# Designing a minibinder against a bacterial cyclic nucleotide-binding domain-containing protein

The target is a cyclic nucleotide-binding domain-containing protein from bacteria.

Target sequence: MTDEHFFQKIFLLQDMDERERQEVLQIAAPRTFPAGSVIIQEGEAGTSIFIMQEGEVEITKRLGIVLDEAVPRERIIIRLKAEEGVCFGEMALLENEPRSATVTAVTECQLLEIGREDFMALIQRDRDLGCKILLRLAQLLSRHLRKTNQDMVKLTTAMAIALGR

Starting binder sequence: PREIAKEIRKKLNSPKEAFEFLDRLYDYFKENYGDEEFGKDVMKLLKIVKRLFQKYVKKNGDDEKWLEVFIKMMMEMMGQF

Backbone model:
Amino acid sequence: MTDEHFFQKIFLLQDMDERERQEVLQIAAPRTFPAGSVIIQEGEAGTSIFIMQEGEVEITKRLGIVLDEAVPRERIIIRLKAEEGVCFGEMALLENEPRSATVTAVTECQLLEIGREDFMALIQRDRDLGCKILLRLAQLLSRHLRKTNQDMVKLTTAMAIALGR
Amino acid sequence: PREIAKEIRKKLNSPKEAFEFLDRLYDYFKENYGDEEFGKDVMKLLKIVKRLFQKYVKKNGDDEKWLEVFIKMMMEMMGQF
């Protein structure tokens, strides 16, 4: 797969010319994770975004029940098939919060890692490229927000119906 | 979400009714969203909540805290989305 084909598949990185792609590749560190290994641990400090080149990952969160019970051991598994064009950890580009979920390689994964400091330096030295990426990030977050709102409406509607019967 | 907690407090008077609510909610998602990833995720979470609540009730019975424990479990489930 050529760099142009790979970049075009990733929403955050679409429509870059050759120079722009080289700028991103200069700050992108290739990483390989064996099947079963942890890429992002919930609760850890982390400032990198990861862009999937190959493989499949699984996102997990703990379902925490804090009243009178021990911390539950049950986990919620949300799978992302990141064959192409998927990134995760993108919130690290915008905030300094601990990782909100654990990401685990289901298969061997090949990824590009971009650190926040390198990304911020890129934005500062190439404002047109930075603006392009930031607009795409805003659009991605807007899509996630809309999906979350739609899902919450489905859930609260179902609960109201189930309570009324 | 705060509105739903109020309705749960108002409508559920026993752990038995909470289990019936979970079952109806599970059936609703199976029927209406069973082929969607969101629906499948909710169904998995509901099974986990039911199992956790079963353990709580088996250990504690119909104690004075069961409703708030149940509400916390439901709010935690909703927080996954």

Nothing here comes from experiment: all structures and binding effects are computational predictions.

## F38→G/I48→V/Y56→T

In the starting binder, our first template, F38 rests against target D151 and K154, I48 meets target L63 and E74, and Y56 has no steady partner.

The variant is a poorer predicted binder. All three smaller residues only graze the target. Lost packing at 38 and 48 is a plausible cause, though their effects cannot be separated.

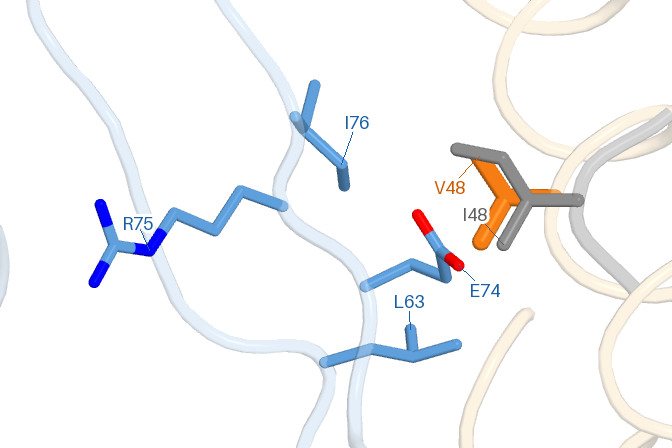
Binder I48→V beside target L63, E74, R75 and I76, with the old side chain gray, the new one orange and target residues blue. These views use one predicted model apiece and draw its polar contacts as dashes; only those that persist from model to model count as bonds in the text.

## I4→Q/V49→L/L52→V

Binder I4 lies on target T156 and M159, V49 brushes target L63, and L52 touches target I65, P72 and E74.

Predicted affinity hardly moves. Q4 keeps both partners, L49 finds none, and V52 shifts to target L67. Glutamine's methylene groups may be enough to stand in for isoleucine.

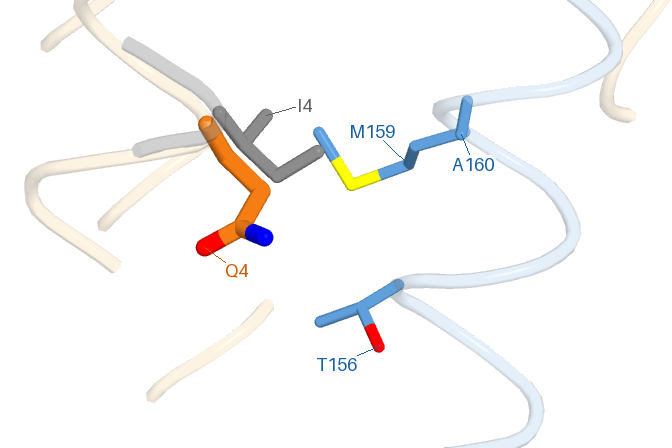
Binder I4→Q near target T156, M159 and A160.

## V42→S/L52→A/K72→R

Besides L52, these replacements remove binder V42, which skims target L155, and K72, which lies against target V66 and L67.

Predicted binding stays about level. S42 and R72 make no lasting contact, and A52 scarcely reaches target L67. These contacts with the target's loop appear dispensable.

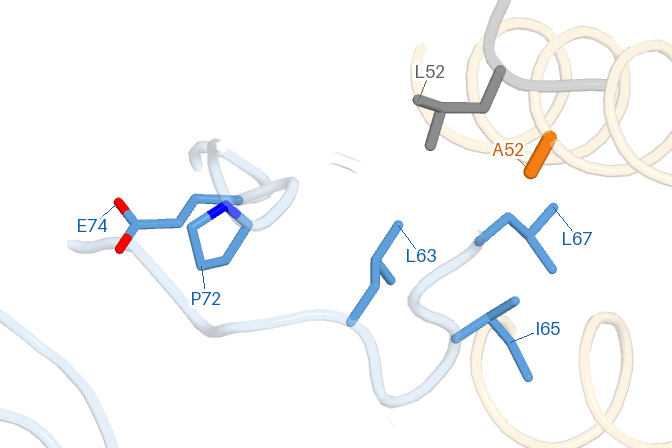
Binder L52→A with target L63, I65, L67, P72 and E74.

## D41→N/L52→V/Q80→M

Binder D41 only grazes target I77, and Q80 sits on target I76. L52 still has its original loop contacts.

Predicted affinity rises, and this variant becomes the template. N41 reaches target I78, V52 meets target L67 and E74, and M80 spreads across target K61, I76 and I78. Flexible, nonpolar methionine should suit these strand isoleucines, as might removing a nearby charge at 41. Since V52 appeared earlier without benefit, the other two are likelier contributors.

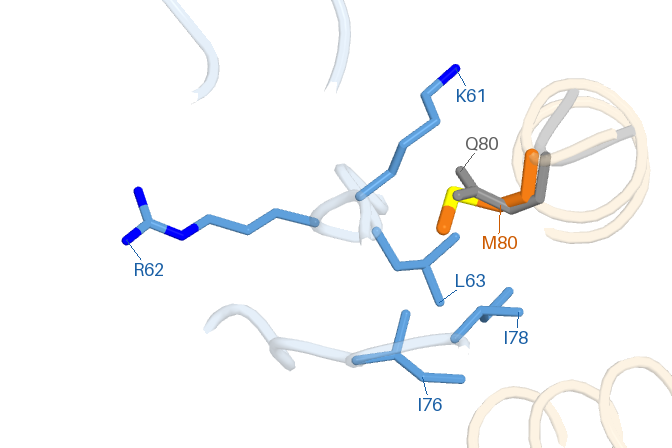
Binder Q80→M among target K61, R62, L63, I76 and I78.

## P15→A/Y28→V/F29→V

Two binder aromatics face the target's helix: Y28 on its A158 and I161, and F29 on its L155 and A158. Binder P15 has no stable contact.

The result is a comparable predicted binder. V28 keeps both partners, while V29 largely withdraws. Binder F38 and V42 now pack against target L155, perhaps compensating for the missing ring.

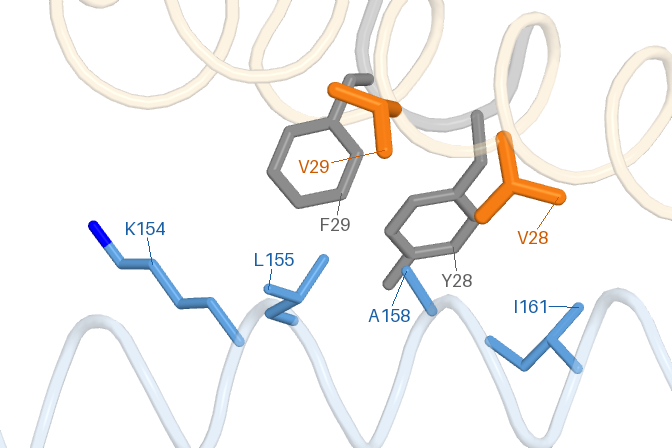
Binder Y28→V/F29→V facing target K154, L155, A158 and I161.

## F21→K/E36→L/M80→L

Binder F21 covers target M159, A162 and L163, E36 forms a salt bridge with target K154, and M80 spans target K61, I76 and I78.

Predicted affinity falls sharply. K21 hydrogen-bonds to the backbone of target A162 and R165 but gives up target M159. The salt bridge disappears, and L80 misses target I78. Placing a charge on a hydrophobic patch is probably costly, although all three replacements shed contacts.

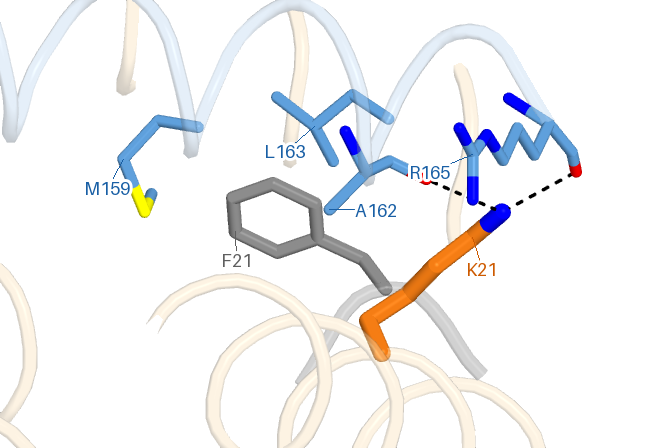
Binder F21→K against target M159, A162, L163 and R165.

## I4→V/L12→I/F21→Y

This variant changes F21 along with binder I4, on target T156 and M159, and binder L12, on target L163.

Little changes in predicted affinity. V4 retains target M159 and I12 retains target L163. Y21 preserves the ring's packing and adds a hydrogen bond to the target's M159 backbone. Keeping the nonpolar surfaces seems sufficient, with no evident reward for the extra bond.

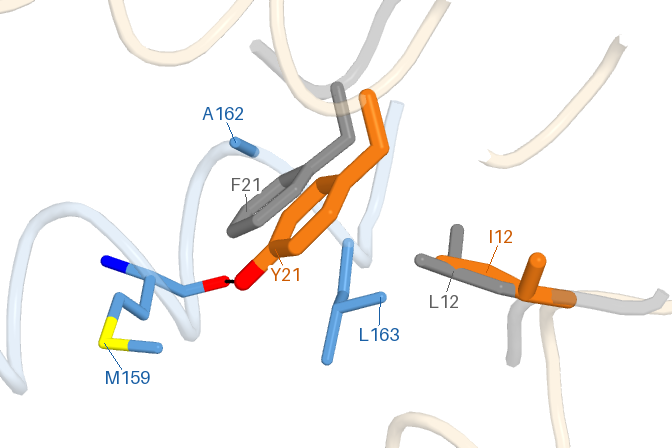
Binder F21→Y/L12→I beside target M159, A162 and L163.

## R51→D/V52→F/Y56→F

On the binder's third helix, R51 pairs with target E74, V52 touches target L67 and E74, and Y56 brushes target V71.

Binding is predicted to remain much the same. D51 and F56 have no steady partners, while F52 settles on target I65 and V71. The salt bridge may be worth little, or the new ring may offset its loss.

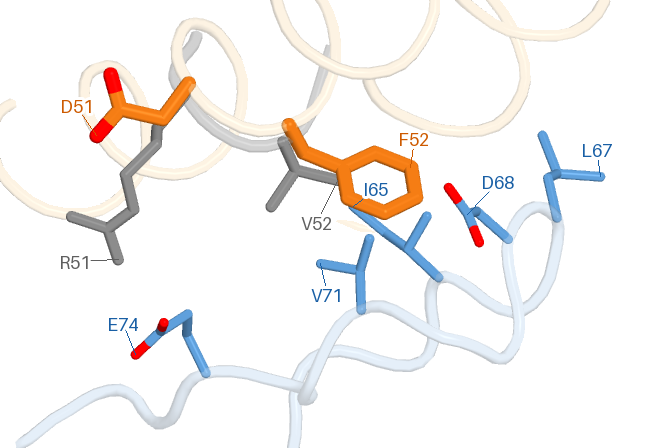
Binder V52→F/R51→D near target I65, L67, D68, V71 and E74.

## M74→I/E76→D/M80→F

Binder M74 touches target M159. E76 lies along target L63, G64 and I65, hydrogen-bonding to the glycine's backbone, and M80 rests on the target's strands.

Predicted affinity holds steady. I74 keeps its partner, while the shorter D76 loses the hydrogen bond. F80 trades target I78 for R62 and L63, and its backbone bonds to target K61. Gains and losses may cancel.

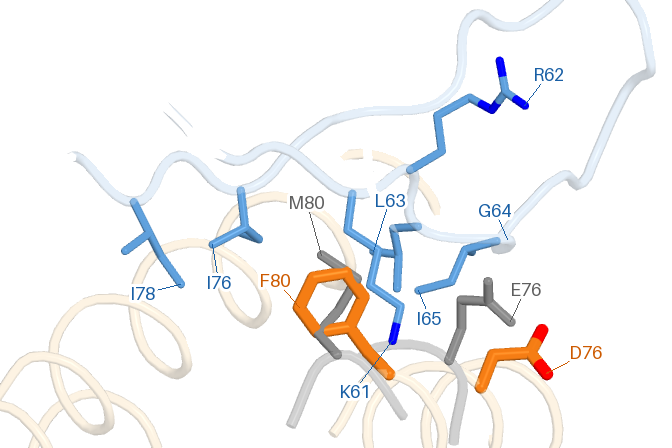
Binder M80→F/E76→D with target K61, R62, L63, G64, I65, I76 and I78.

## V52→K/E76→A/M77→F

Binder V52 and E76 both contact the target's loop, at L67 and E74 and at L63 through I65 respectively. Binder M77 meets target L155.

This variant is neither a better nor a poorer predicted binder. K52 lies along target I65, V71 and E74 and bonds to the target's P72 backbone. A76 barely reaches the loop, and F77 adds target M159. Position 52 appears to accept very different chemistries.

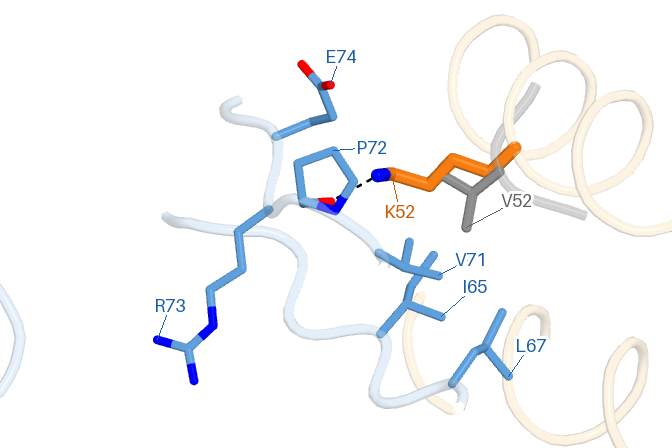
Binder V52→K beside target I65, L67, V71, P72, R73 and E74.

## E7→K/P15→A/G79→S

Binder E7 and G79 only skim target L163 and K61 respectively, and P15 has no regular partner.

The predicted effect on binding is negligible. The new residues stay just as peripheral, which probably explains why even a charge reversal at 7 is tolerated.

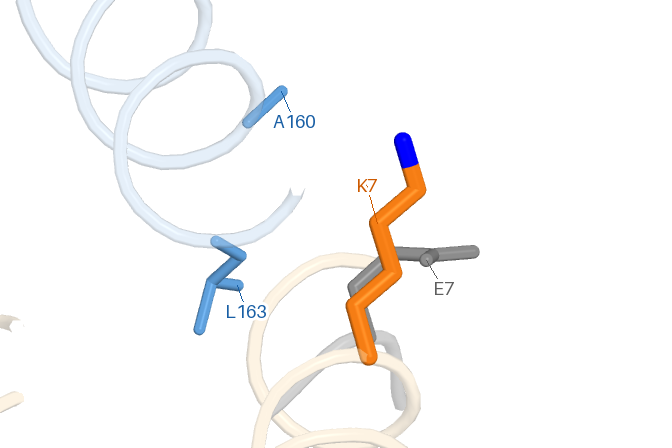
Binder E7→K near target A160 and L163.

## I4→L/K72→R/M78→R

Binder M78 nestles against target M152, L155 and M159. I4 touches target T156 and M159, and K72 now just brushes target V66.

Again, predicted affinity is essentially unchanged. L4 keeps target M159, and R72 remains marginal. R78 still packs on target M152 and L155, presumably because its long aliphatic stem can partly imitate methionine.

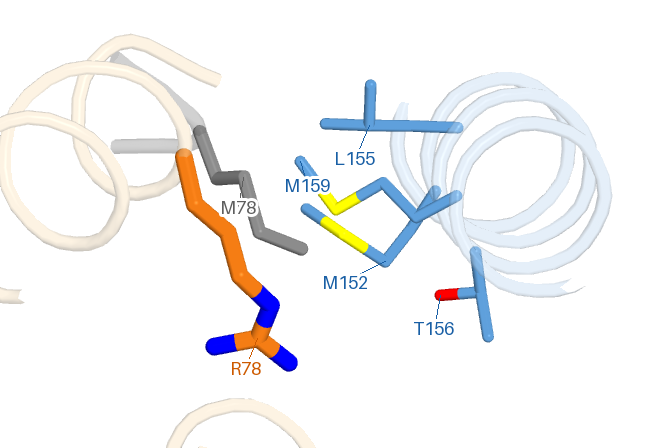
Binder M78→R among target M152, L155, T156 and M159.

## K11→L/K44→R/Q54→E

Binder K11 leans on target L163, K44 grazes target I77, and Q54 makes no steady contact.

These replacements are predicted to strengthen binding, and they carry forward as the new template. L11 gives target L163 a fully nonpolar neighbor. R44 packs on target I77 and R79, despite sharing the latter's charge, and binder E37 gains a salt bridge with target K81. E54 stays out of contact. Improved packing and the new ion pair may both help, but no single replacement can be credited.

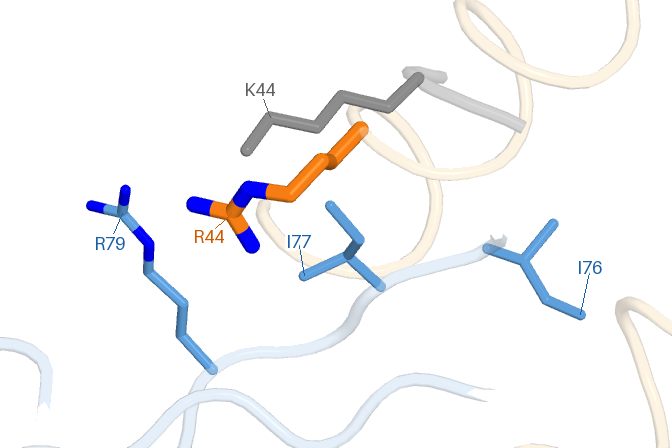
Binder K44→R with target I76, I77 and R79.

## E7→A/F29→L/E76→R

In this template, binder E7 brushes target L163, and F29 covers target L155 and A158. E76 touches target L63 and bonds to the target's G64 backbone.

Predicted affinity drops. A7 remains peripheral, L29 pulls away, and R76 keeps the backbone bond, but the bridge from binder E37 to target K81 is lost. Smaller residues at 29 and 76 were tolerated earlier, so that indirect loss or the added positive charge may matter more than the missing ring.

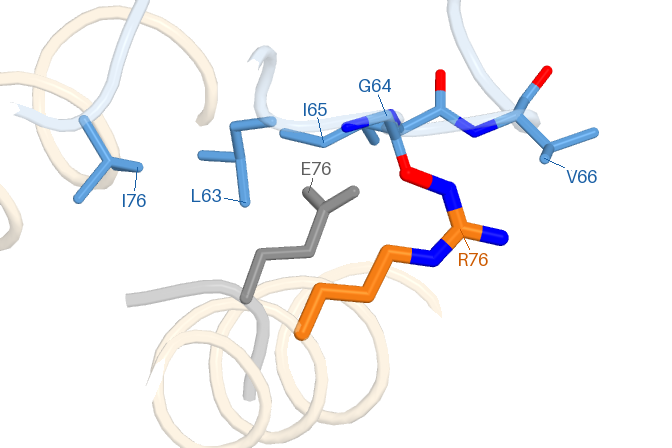
Binder E76→R beside target L63, G64, I65, V66 and I76.

## R24→V/V52→I/M78→L

Binder R24 hydrogen-bonds to the backbone of target A162 and packs on target A162 and R165. V52 now meets target L63 and E74, and M78 meets target M152 and M159.

This is a much poorer predicted binder. V24 keeps only its packing on target A162, I52 moves to target L67, and L78 swaps target M152 for L155. The bridge to target K81 also goes. Because 52 and 78 have tolerated more drastic changes, losing arginine's reach and hydrogen bond is the leading suspect.

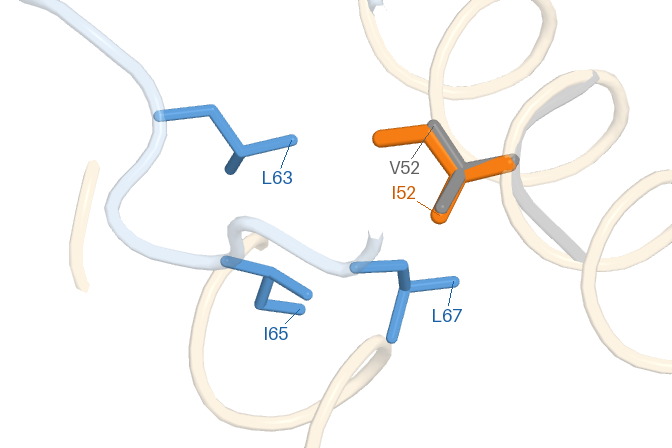
Binder V52→I near target L63, I65 and L67, with the old binder laid onto the new pose.

## P1→E/L12→Y/F21→Y

Binder P1 touches target M152, L12 touches target L163, and F21 spans target M159, A162 and L163.

The combination is predicted to weaken binding greatly. Neither E1 nor Y12 holds a contact, and binder R24 loses its packing on target A162. Y21 behaves as it did when tolerated earlier, which points toward the other two replacements. Tyrosine may be too bulky at 12, where isoleucine fitted.

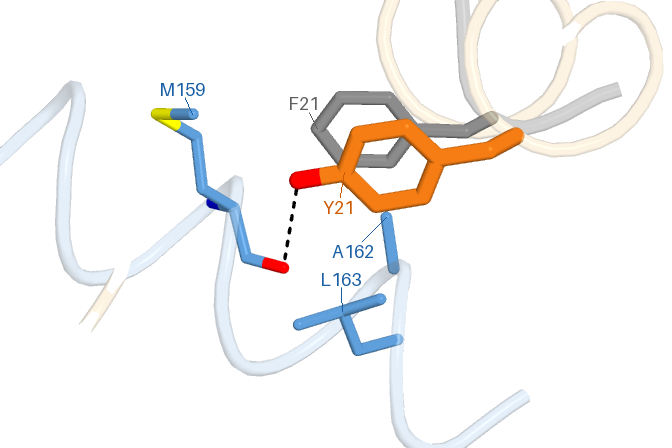
Binder F21→Y against target M159, A162 and L163.

## E7→W/Y56→F/M78→I

Binder E7 skims target L163, Y56 now rests on target I65 and L67, and M78 lies on target M152 and M159.

Predicted affinity falls. W7 reaches target A160, L163 and R165, and I78 adds target L155, but F56 loses its loop contacts. Binder P1, I4 and L11 also each lose a partner. Tryptophan may crowd the first helix away from its earlier fit, though this variant does not isolate it.

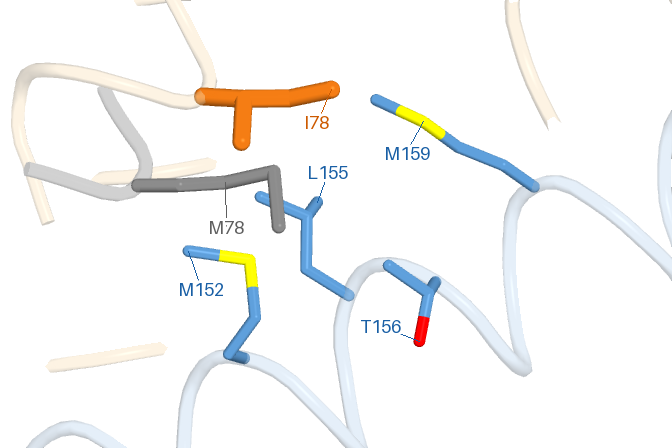
Binder M78→I among target M152, L155, T156 and M159.

## What the predictions favor

The best design carries K11→L/D41→N/K44→R/L52→V/Q54→E/Q80→M. It is a better predicted binder than the start, with a confidently modelled interface.

Its sequence is: PREIAKEIRKLLNSPKEAFEFLDRLYDYFKENYGDEEFGKNVMRLLKIVKRVFEKYVKKNGDDEKWLEVFIKMMMEMMGMF

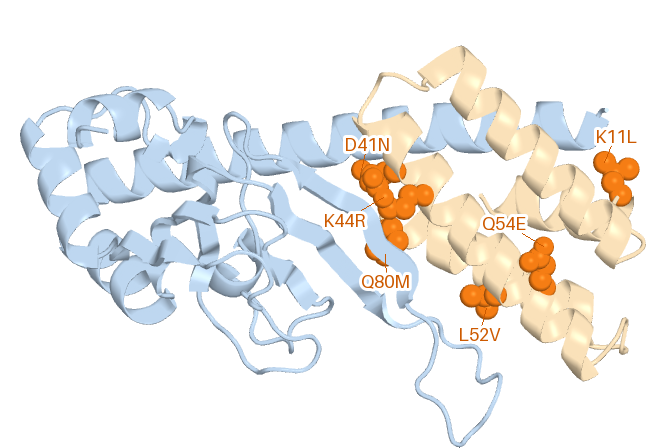
The final complex, with the target pale blue, the binder pale orange and side chains that differ from the start as orange spheres.

The predictions favor nonpolar cover for the target's helix, especially its L155, A158, M159, A162 and L163. That means an aromatic ring at binder 21 and medium-sized aliphatic residues at 8, 11, 12 and 25. Binder R24 and F38 look worth keeping, for a backbone hydrogen bond and broad packing respectively.

The target's strand isoleucines, I76, I77 and I78, form a second patch, served by binder N41, R44, L45, I48 and a large hydrophobic residue at 80. Binder E36 and E37 supply acidic partners for target K154 and K81. Binder positions 4, 52 and 72 are more forgiving.

The changes to avoid are those that put a charge at binder 21, add bulk at 7 or 12, or cut back 24 or 38. Each was tested only alongside other replacements, so these warnings remain inferences.